The target is a cupin from Polynucleobacter, with the sequence: MNTTQFIELLQQEGYPDPVEVRQTPNGSLGEHTHPFTVKALVIDGSIDITIQGNRKTYSIGDVFQLEFEEPHSESYGATGVIYLASRNH

The starting binder is a nanobody of 122 residues: EVQVVESGGGLVQPGGSLRLSCAASGFSFSGYNATIGWYRQAPGNQHERVAIILASGITFYPDSVKGRFTISRDNAKNTGYLQMNSLKSEDTAVYYCATTIVDPSGNIKGYWGQGTQVTVSS

This is the structural model for those sequences.
């Protein structure tokens, strides 16, 4: 998915316009939750998301979604990650 | 208090140009990774996104304005701009600036201005 398609998808689904998020090379964030849904498009680098022990890698052009209060952990690739993120409460 | 104020609207002939400004106060664009967007609404229509610029300077335009409209930002002045060239009658609308930020708690917040009228008529 390219960035134009992603912004159109956010509008269709009632998500606000996204913000750019950067995460450090080889960084990580332990298991946590948040009181909102997340939809994000990876535009540089990679991110691993682990949900209920299932790890998935998202690279450039990949979209990931986190449900309301969904427990997950994160780790970022050797060059970090840049993604466009939006949230719905 | 966070505020967003648009200016620069007016009456212009087809083929003409206008430059809209979006002045933000109560936060800094660079301090909050602000995304600046321009939207328009003609009577009887839904809001249409016409431009977005991310904190990194990456921009997005729909096909309806691509090549004619240019969004930019001046973080030192806390101001966004929309340069509108080759204006057509179908560009007639109220134009809104919206700013989206990530606050210190990690929440995404959006702020809209009151709008500025653009009328393209011979």
């Amino acid at each position: 998915m390219n960035t134009t398609q992603f912004i159109e998808l956010l509008q269709q689904e009632g998500y606000p316009d996204p913000v750019e998020v950067r995460q450090t090379p080889n960084g990580s964030l332990g298991e946590h939750t948040h009181p909102f849904t997340v939809k994000a498009l990876v535009i540089d680098g990679s991110i691993d998301i682990t949900i209920q022990g299932n790890r998935k890698t998202y690279s450039i052009g990949d979209v990931f979604q986190l449900e309301f209060e969904e427990p997950h952990s994160e780790s970022y690739g050797a060059t970090g990650v840049i993604y466009l993120a939006s949230r719905n409460h | 208090e966070v505020q967003v104020v648009e200016s620069g609207g007016g009456l212009v002939q087809p083929g003409g140009s206008l430059r809209l400004s979006c002045a933000a106060s109560g936060f800094s664009f660079s301090g909050y990774n602000a995304t600046i967007g321009w939207y328009r609404q003609a009577p009887g229509n839904q809001h249409e996104r016409v431009a977005i610029i991310l904190a990194s300077g990456i921009t997005f335009y729909p096909d309806s304005v691509k090549g004619r409209f240019t969004i930019s930002r001046d973080n030192a002045k806390n101001t966004g701009y929309l340069q509108m060239n080759s204006l057509k009658s179908e560009d007639t609308a109220v134009y809104y600036c919206a700013t989206t930020i990530v606050d210190p708690s990690g929440n995404i917040k959006g702020y809209w201005g009151q709008g500025t009228q653009v009328t393209v008529s011979s």

Residues are numbered sequentially along each chain, not by an antibody scheme. The site on the target spans a helix (Thr3 to Gln11), a loop (Asp17 and Pro18), the strand that continues through Val19 and Glu20, and a second strand (Leu84 to Arg87). All three nanobody CDRs reach it, along with framework residues Tyr39 and Arg49. Every structure and outcome here is a model's prediction, not a laboratory measurement. Each mutant is built on and compared with the reference, the best design up to that point.

## Mutant 1: S56Y+F60I

S56Y+F60I is predicted to impair binding. In the reference, CDR2's Ser56 hydrogen-bonds to target Glu20, and Phe60 rests on Thr3 and Ile7 of the target helix. The mutant cannot be placed reliably, and neither mutation can be blamed alone.

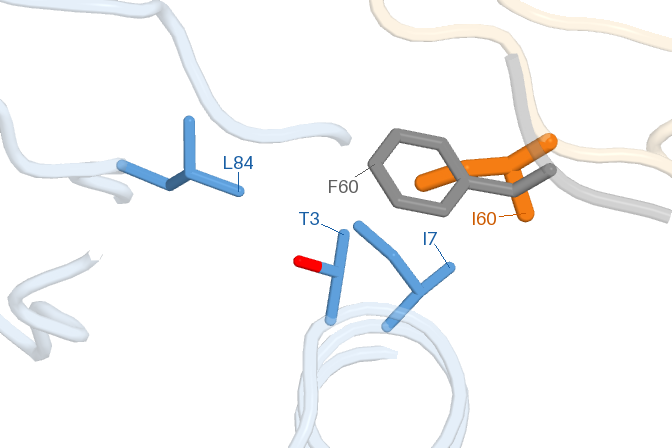
F60I beside target Thr3, Ile7 and Leu84, with the old side chain gray, the new one orange and target residues blue. Each close-up shows one of several predicted models, with close polar atoms joined by dashes; the discussion ignores those that don't recur across predictions.

## Mutant 2: T35I

Computed binding goes down with T35I. Thr35, in CDR1, hydrogen-bonds to the backbone of target Pro18. Isoleucine keeps the branched shape but lacks the hydroxyl, which may be why no convincing complex emerges.

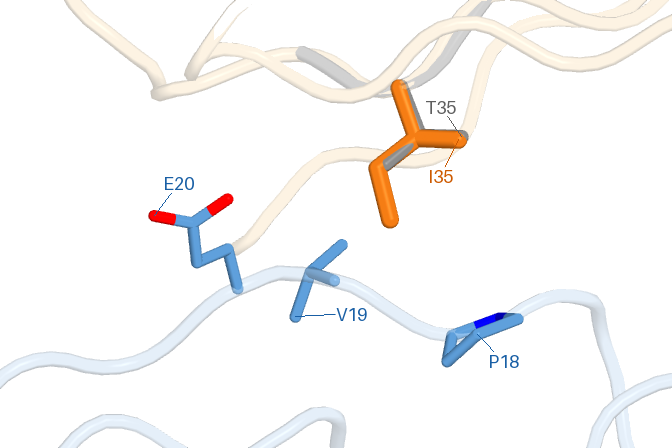
T35I, laid onto the reference pose, near target Pro18, Val19 and Glu20.

## Mutant 3: I52M+T100I

I52M+T100I is expected to hurt. Ile52 in CDR2 lies against target Ile7 and Asp17, and Thr100 in CDR3 against target Val19. Both replacements are hydrophobic and might fit poorly, but their placement is too uncertain to show a cause.

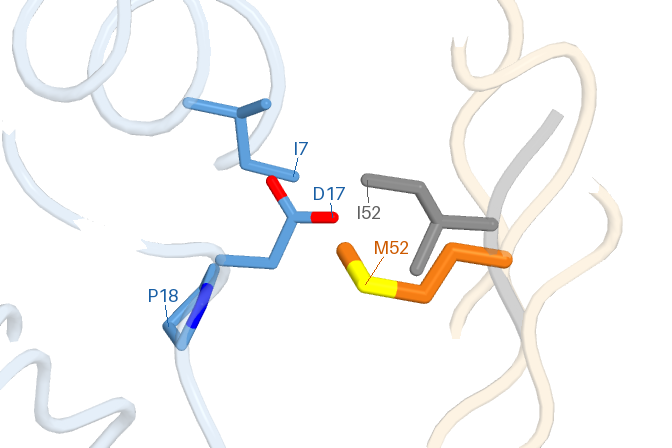
I52M with target Ile7, Asp17 and Pro18.

## Mutant 4: I108E

The I108E mutant is expected to be a weaker binder. CDR3's Ile108 packs against target Ser86 and Arg87, whereas the glutamate version finds no dependable position. An acid might have paired with the arginine, so the result suggests that nonpolar packing matters more here.

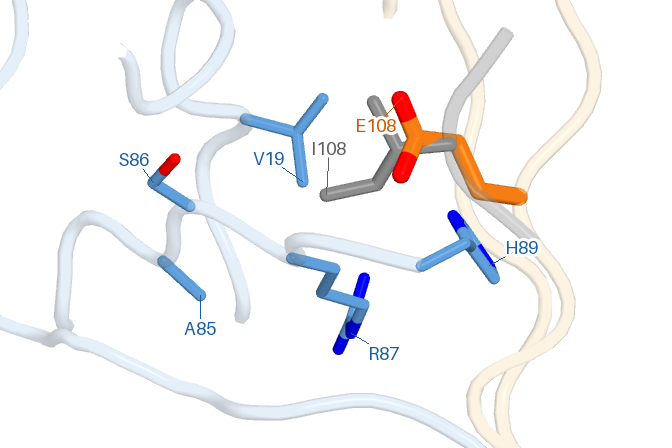
I108E among target Val19, Ala85, Ser86 and Arg87.

## Mutant 5: N33S+F60M

N33S+F60M leaves computed binding about level, and the reference stands. In CDR1, Ser33 keeps the asparagine's hydrogen bond to the backbone of target Glu20, while Met60 covers target Thr3 and Ile7 as phenylalanine does. Each replacement appears able to do its predecessor's job.

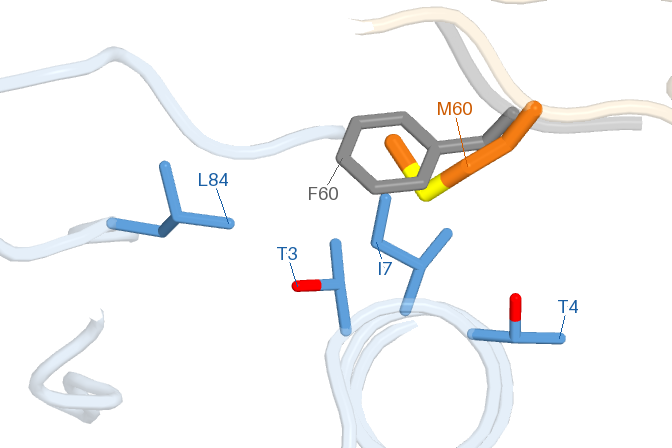
F60M next to target Thr3, Thr4, Ile7 and Leu84.

## Mutant 6: T35S

With T35S, the nanobody is less likely to bind, by the model. Serine retains a hydroxyl that could bond to the backbone of target Pro18, yet no well-defined complex results. Together with T35I, this suggests that threonine's hydroxyl and methyl both matter.

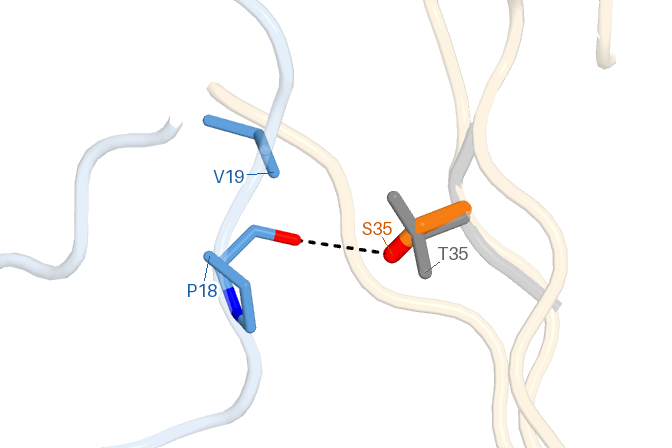
T35S alongside target Pro18 and Val19.

## Mutant 7: G106Y+I108E

G106Y+I108E is predicted to impair binding. In the reference's CDR3, the Gly106 backbone hydrogen-bonds to target Arg87, which Ile108 also touches. The mutant's contacts are unresolved, and since I108E is unfavorable alone, little can be inferred about the tyrosine.

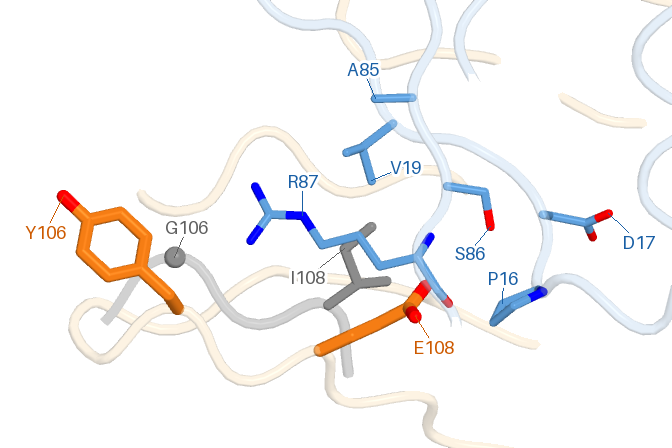
G106Y+I108E, superimposed on the reference pose, near target Asp17, Val19, Ser86 and Arg87.

## Mutant 8: L54D

L54D is expected to hurt. Leu54 in CDR2 makes a hydrophobic contact with target Leu84, and with aspartate the nanobody has no settled position. Burying a charge against a leucine is probably costly.

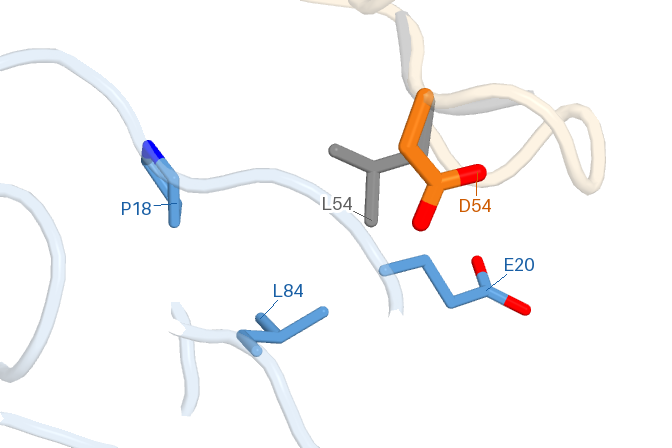
L54D, overlaid on the reference pose, with target Pro18, Glu20 and Leu84.

## Mutant 9: I108W

Computed binding goes up with I108W, and this mutant becomes the reference. Tryptophan keeps the contacts with target Ser86 and Arg87 and adds Ala85, plausibly because its broad ring covers more of the strand. Elsewhere, binder Phe60 shifts from target Thr3 to Thr4 and Glu8, and binder Arg49 moves its packing from target Ile7 to Asp17. Binder Asn33 loses its bond to target Glu20.

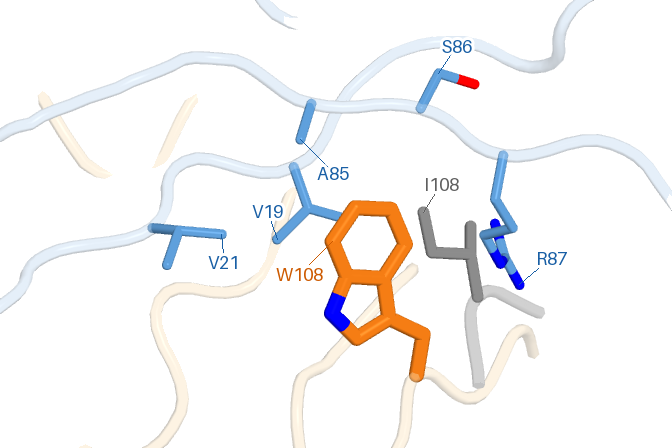
I108W with target Val19, Val21, Ala85, Ser86 and Arg87.

## Mutant 10: T35I+L54Y

The T35I+L54Y mutant is expected to be a much weaker binder. It removes the hydroxyl bonded to target Pro18 and replaces the leucine touching target Leu84, leaving no trustworthy arrangement. T35I is already unfavorable alone, so tyrosine's share is unknown.

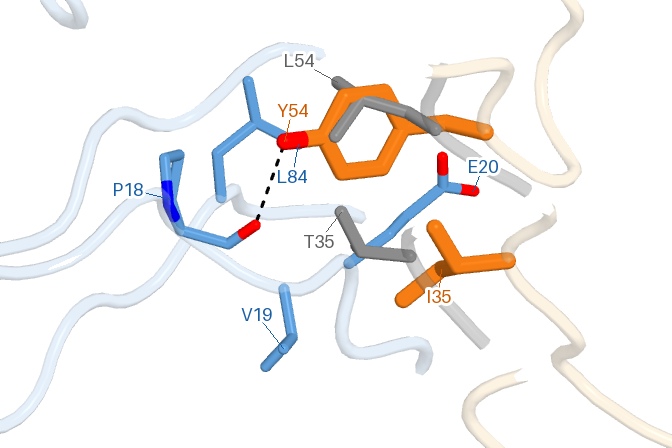
T35I+L54Y near target Pro18, Val19, Glu20 and Leu84.

## Mutant 11: F60Y

F60Y is predicted to improve binding and is carried forward. Tyrosine lies on target Thr4, Ile7 and Glu8, just as phenylalanine does. Its hydroxyl may suit this partly polar helix face, but the unchanged contacts do not explain the gain.

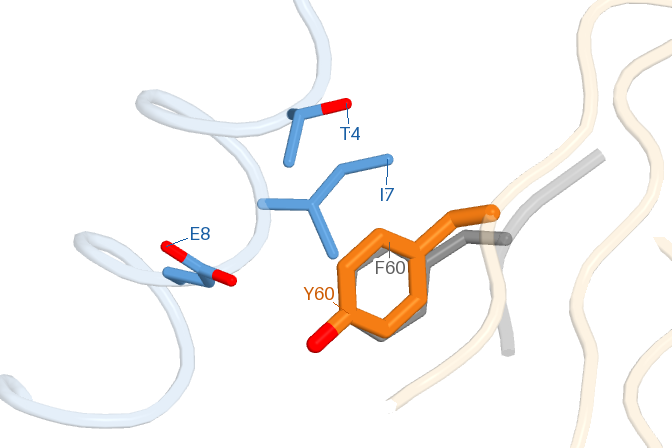
F60Y against target Thr4, Ile7 and Glu8.

## Mutant 12: S56A

S56A makes the nanobody less likely to bind, by the model. Binder Ser56 now hydrogen-bonds to target Glu20 through both backbone and side chain, and alanine keeps only the backbone bond. The missing hydroxyl likely accounts for the decline, which new packing of binder Tyr39 on target Asp17 does not offset.

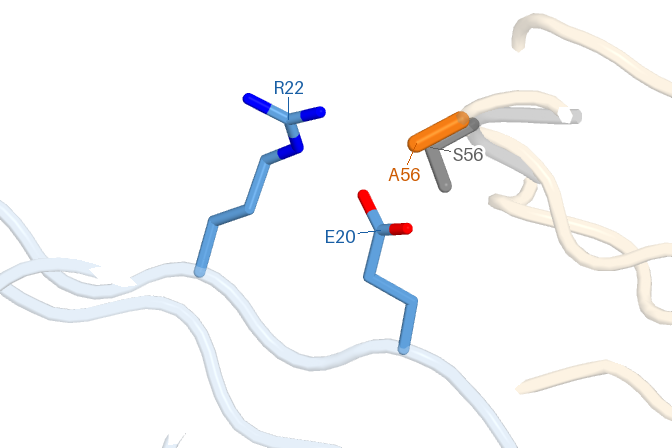
S56A beside target Glu20 and Arg22.

## Mutant 13: T35W+W108Y

With T35W+W108Y, computed binding goes down sharply. A bulky ring replaces the threonine bonded to target Pro18, and a smaller ring replaces the tryptophan spanning target Val19 and Ala85 to Arg87. Crowding or lost coverage could be responsible, but the complex is too poorly defined to tell.

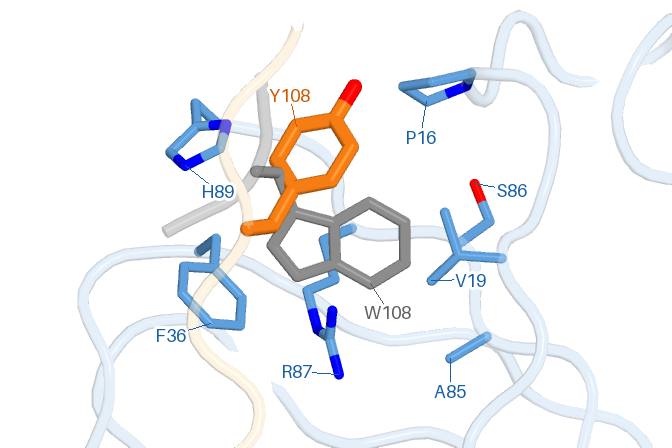
W108Y among target residues including Val19, Ala85, Ser86 and Arg87.

## Mutant 14: L54F

L54F is expected to help greatly, and it enters the reference. Leucine touches target Pro18 and Leu84, while phenylalanine also reaches Ile7 and Glu20, apparently bridging helix, loop and strands with one ring.

Its neighbors adjust as well. Binder Thr35 moves its hydrogen bond from the backbone of target Pro18 to that of Glu20, and the backbone of binder Ala55 gains a bond to the same glutamate. Binder Asn33 meets target Arg22, while binder Val102 leaves target Val19.

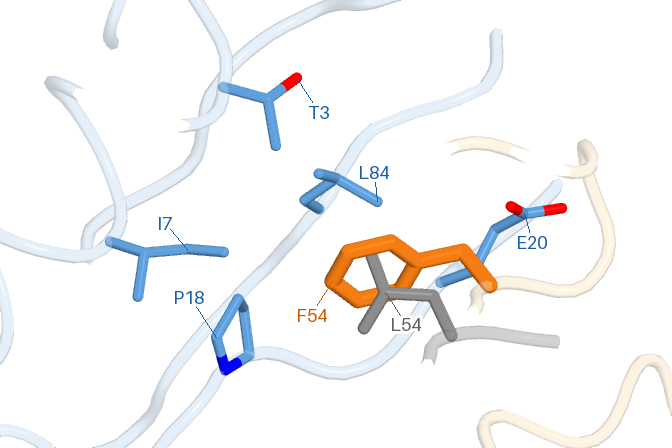
L54F with target Ile7, Pro18, Glu20 and Leu84.

## Mutant 15: T35A+Y60F

T35A+Y60F is predicted to impair binding severely. Ala35 loses the bond to the backbone of target Glu20 and makes no consistent contact. Phe60 stays on target Thr4 and Ile7 but gives up Glu8, which Tyr60 both touches and hydrogen-bonds in this reference. Binder Arg49 also loses its bond to target Gln11, and binder Trp108 its contact with target Val21. Either missing hydroxyl could contribute.

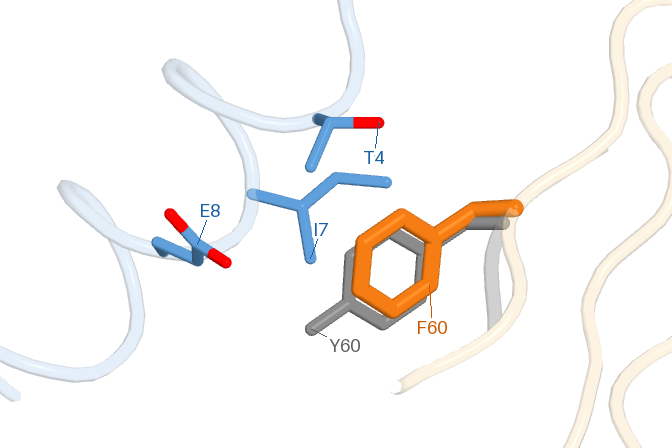
Y60F next to target Thr4, Ile7 and Glu8.

## Mutant 16: Y60L

The Y60L mutant is far less likely to bind, by the model. Leucine sits on target Thr3 and Ile7, abandoning Thr4 and Glu8. The bond from binder Arg49 to target Gln11 disappears, as does the contact of binder Phe54 with target Ile7. A shorter, branched side chain seems unable to hold the helix as tyrosine does.

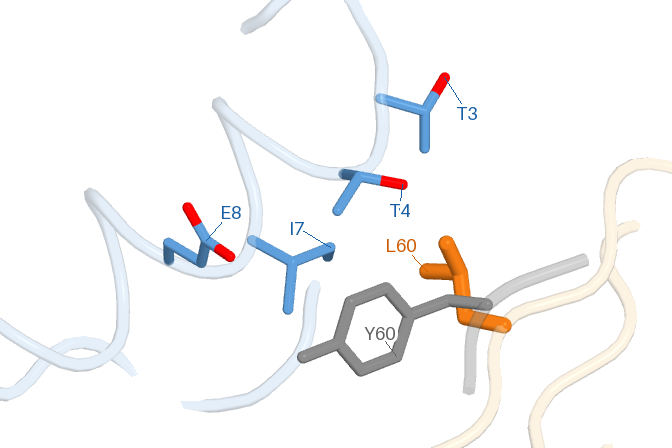
Y60L alongside target Thr3, Thr4, Ile7 and Glu8.

## Mutant 17: N33T+G106Q

The N33T+G106Q mutant is expected to be a stronger binder and becomes the reference. Thr33 lies against target Glu20, where asparagine meets Arg22. Gly106 only grazes target Arg87, and glutamine extends that faint contact to Val21, Arg22 and Gln23. Binder Thr35 and Phe54 both gain packing on target Val19, while binder Ile58 leaves target Ile43. A closer fit along the strand may explain the gain, though neither mutation can be credited separately.

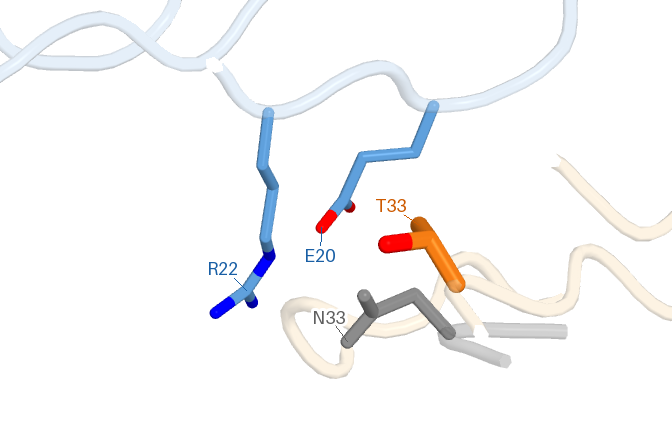
N33T near target Glu20 and Arg22.

## Mutant 18: F54I

F54I is expected to hurt badly. Isoleucine retains target Leu84 but loses Ile7, Pro18, Val19 and Glu20. Binder Thr35 leaves target Val19 and returns its hydrogen bond to Pro18, and binder Ala55 loses its bond to target Glu20. Although binder Ile52 regains target Ile7, the changes largely reverse those of L54F, suggesting that hydrophobicity without the ring's reach is insufficient.

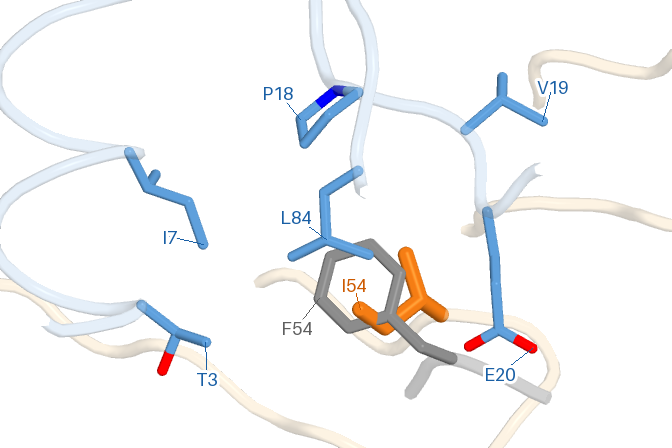
F54I among target Ile7, Pro18, Val19, Glu20 and Leu84.

## The resulting interface

The best design overall is mutant 17, which carries N33T+L54F+F60Y+G106Q+I108W. Its interface is confidently modelled, and it is expected to be a much stronger binder than the starting nanobody.

Its sequence is: EVQVVESGGGLVQPGGSLRLSCAASGFSFSGYTATIGWYRQAPGNQHERVAIIFASGITYYPDSVKGRFTISRDNAKNTGYLQMNSLKSEDTAVYYCATTIVDPSQNWKGYWGQGTQVTVSS

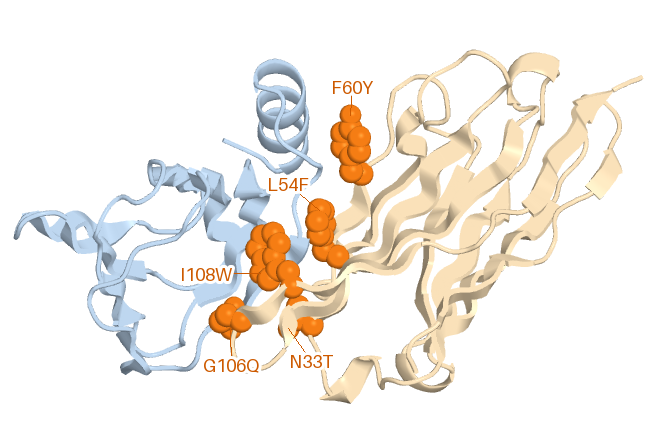
The whole final complex, with the target pale blue, the binder pale orange and side chains that differ from the start as orange spheres.

The predictions favor three aromatic side chains on the binder: Phe54 on the largely nonpolar patch around target Ile7, Pro18 and Leu84, Tyr60 on the target helix, and Trp108 across target Val19, Val21 and Ala85 to Arg87. Tyr60's bond to target Glu8 is absent from the final complex, so it is an uncertain basis for preferring tyrosine.

They also favor small hydroxyl residues around target Glu20, with binder Thr35 bonding to its backbone and binder Ser56 to its side chain. Binder Thr33 and Gln106 are supported only as a pair. Framework Tyr39 hydrogen-bonds to target Asp17, and framework Arg49 forms a salt bridge with it, though neither is tested by mutation.

The models argue against an acid at binder position 54 or 108, a branched aliphatic residue in place of Phe54 or Tyr60, removal of the Ser56 hydroxyl, and replacement of Thr35, even by serine.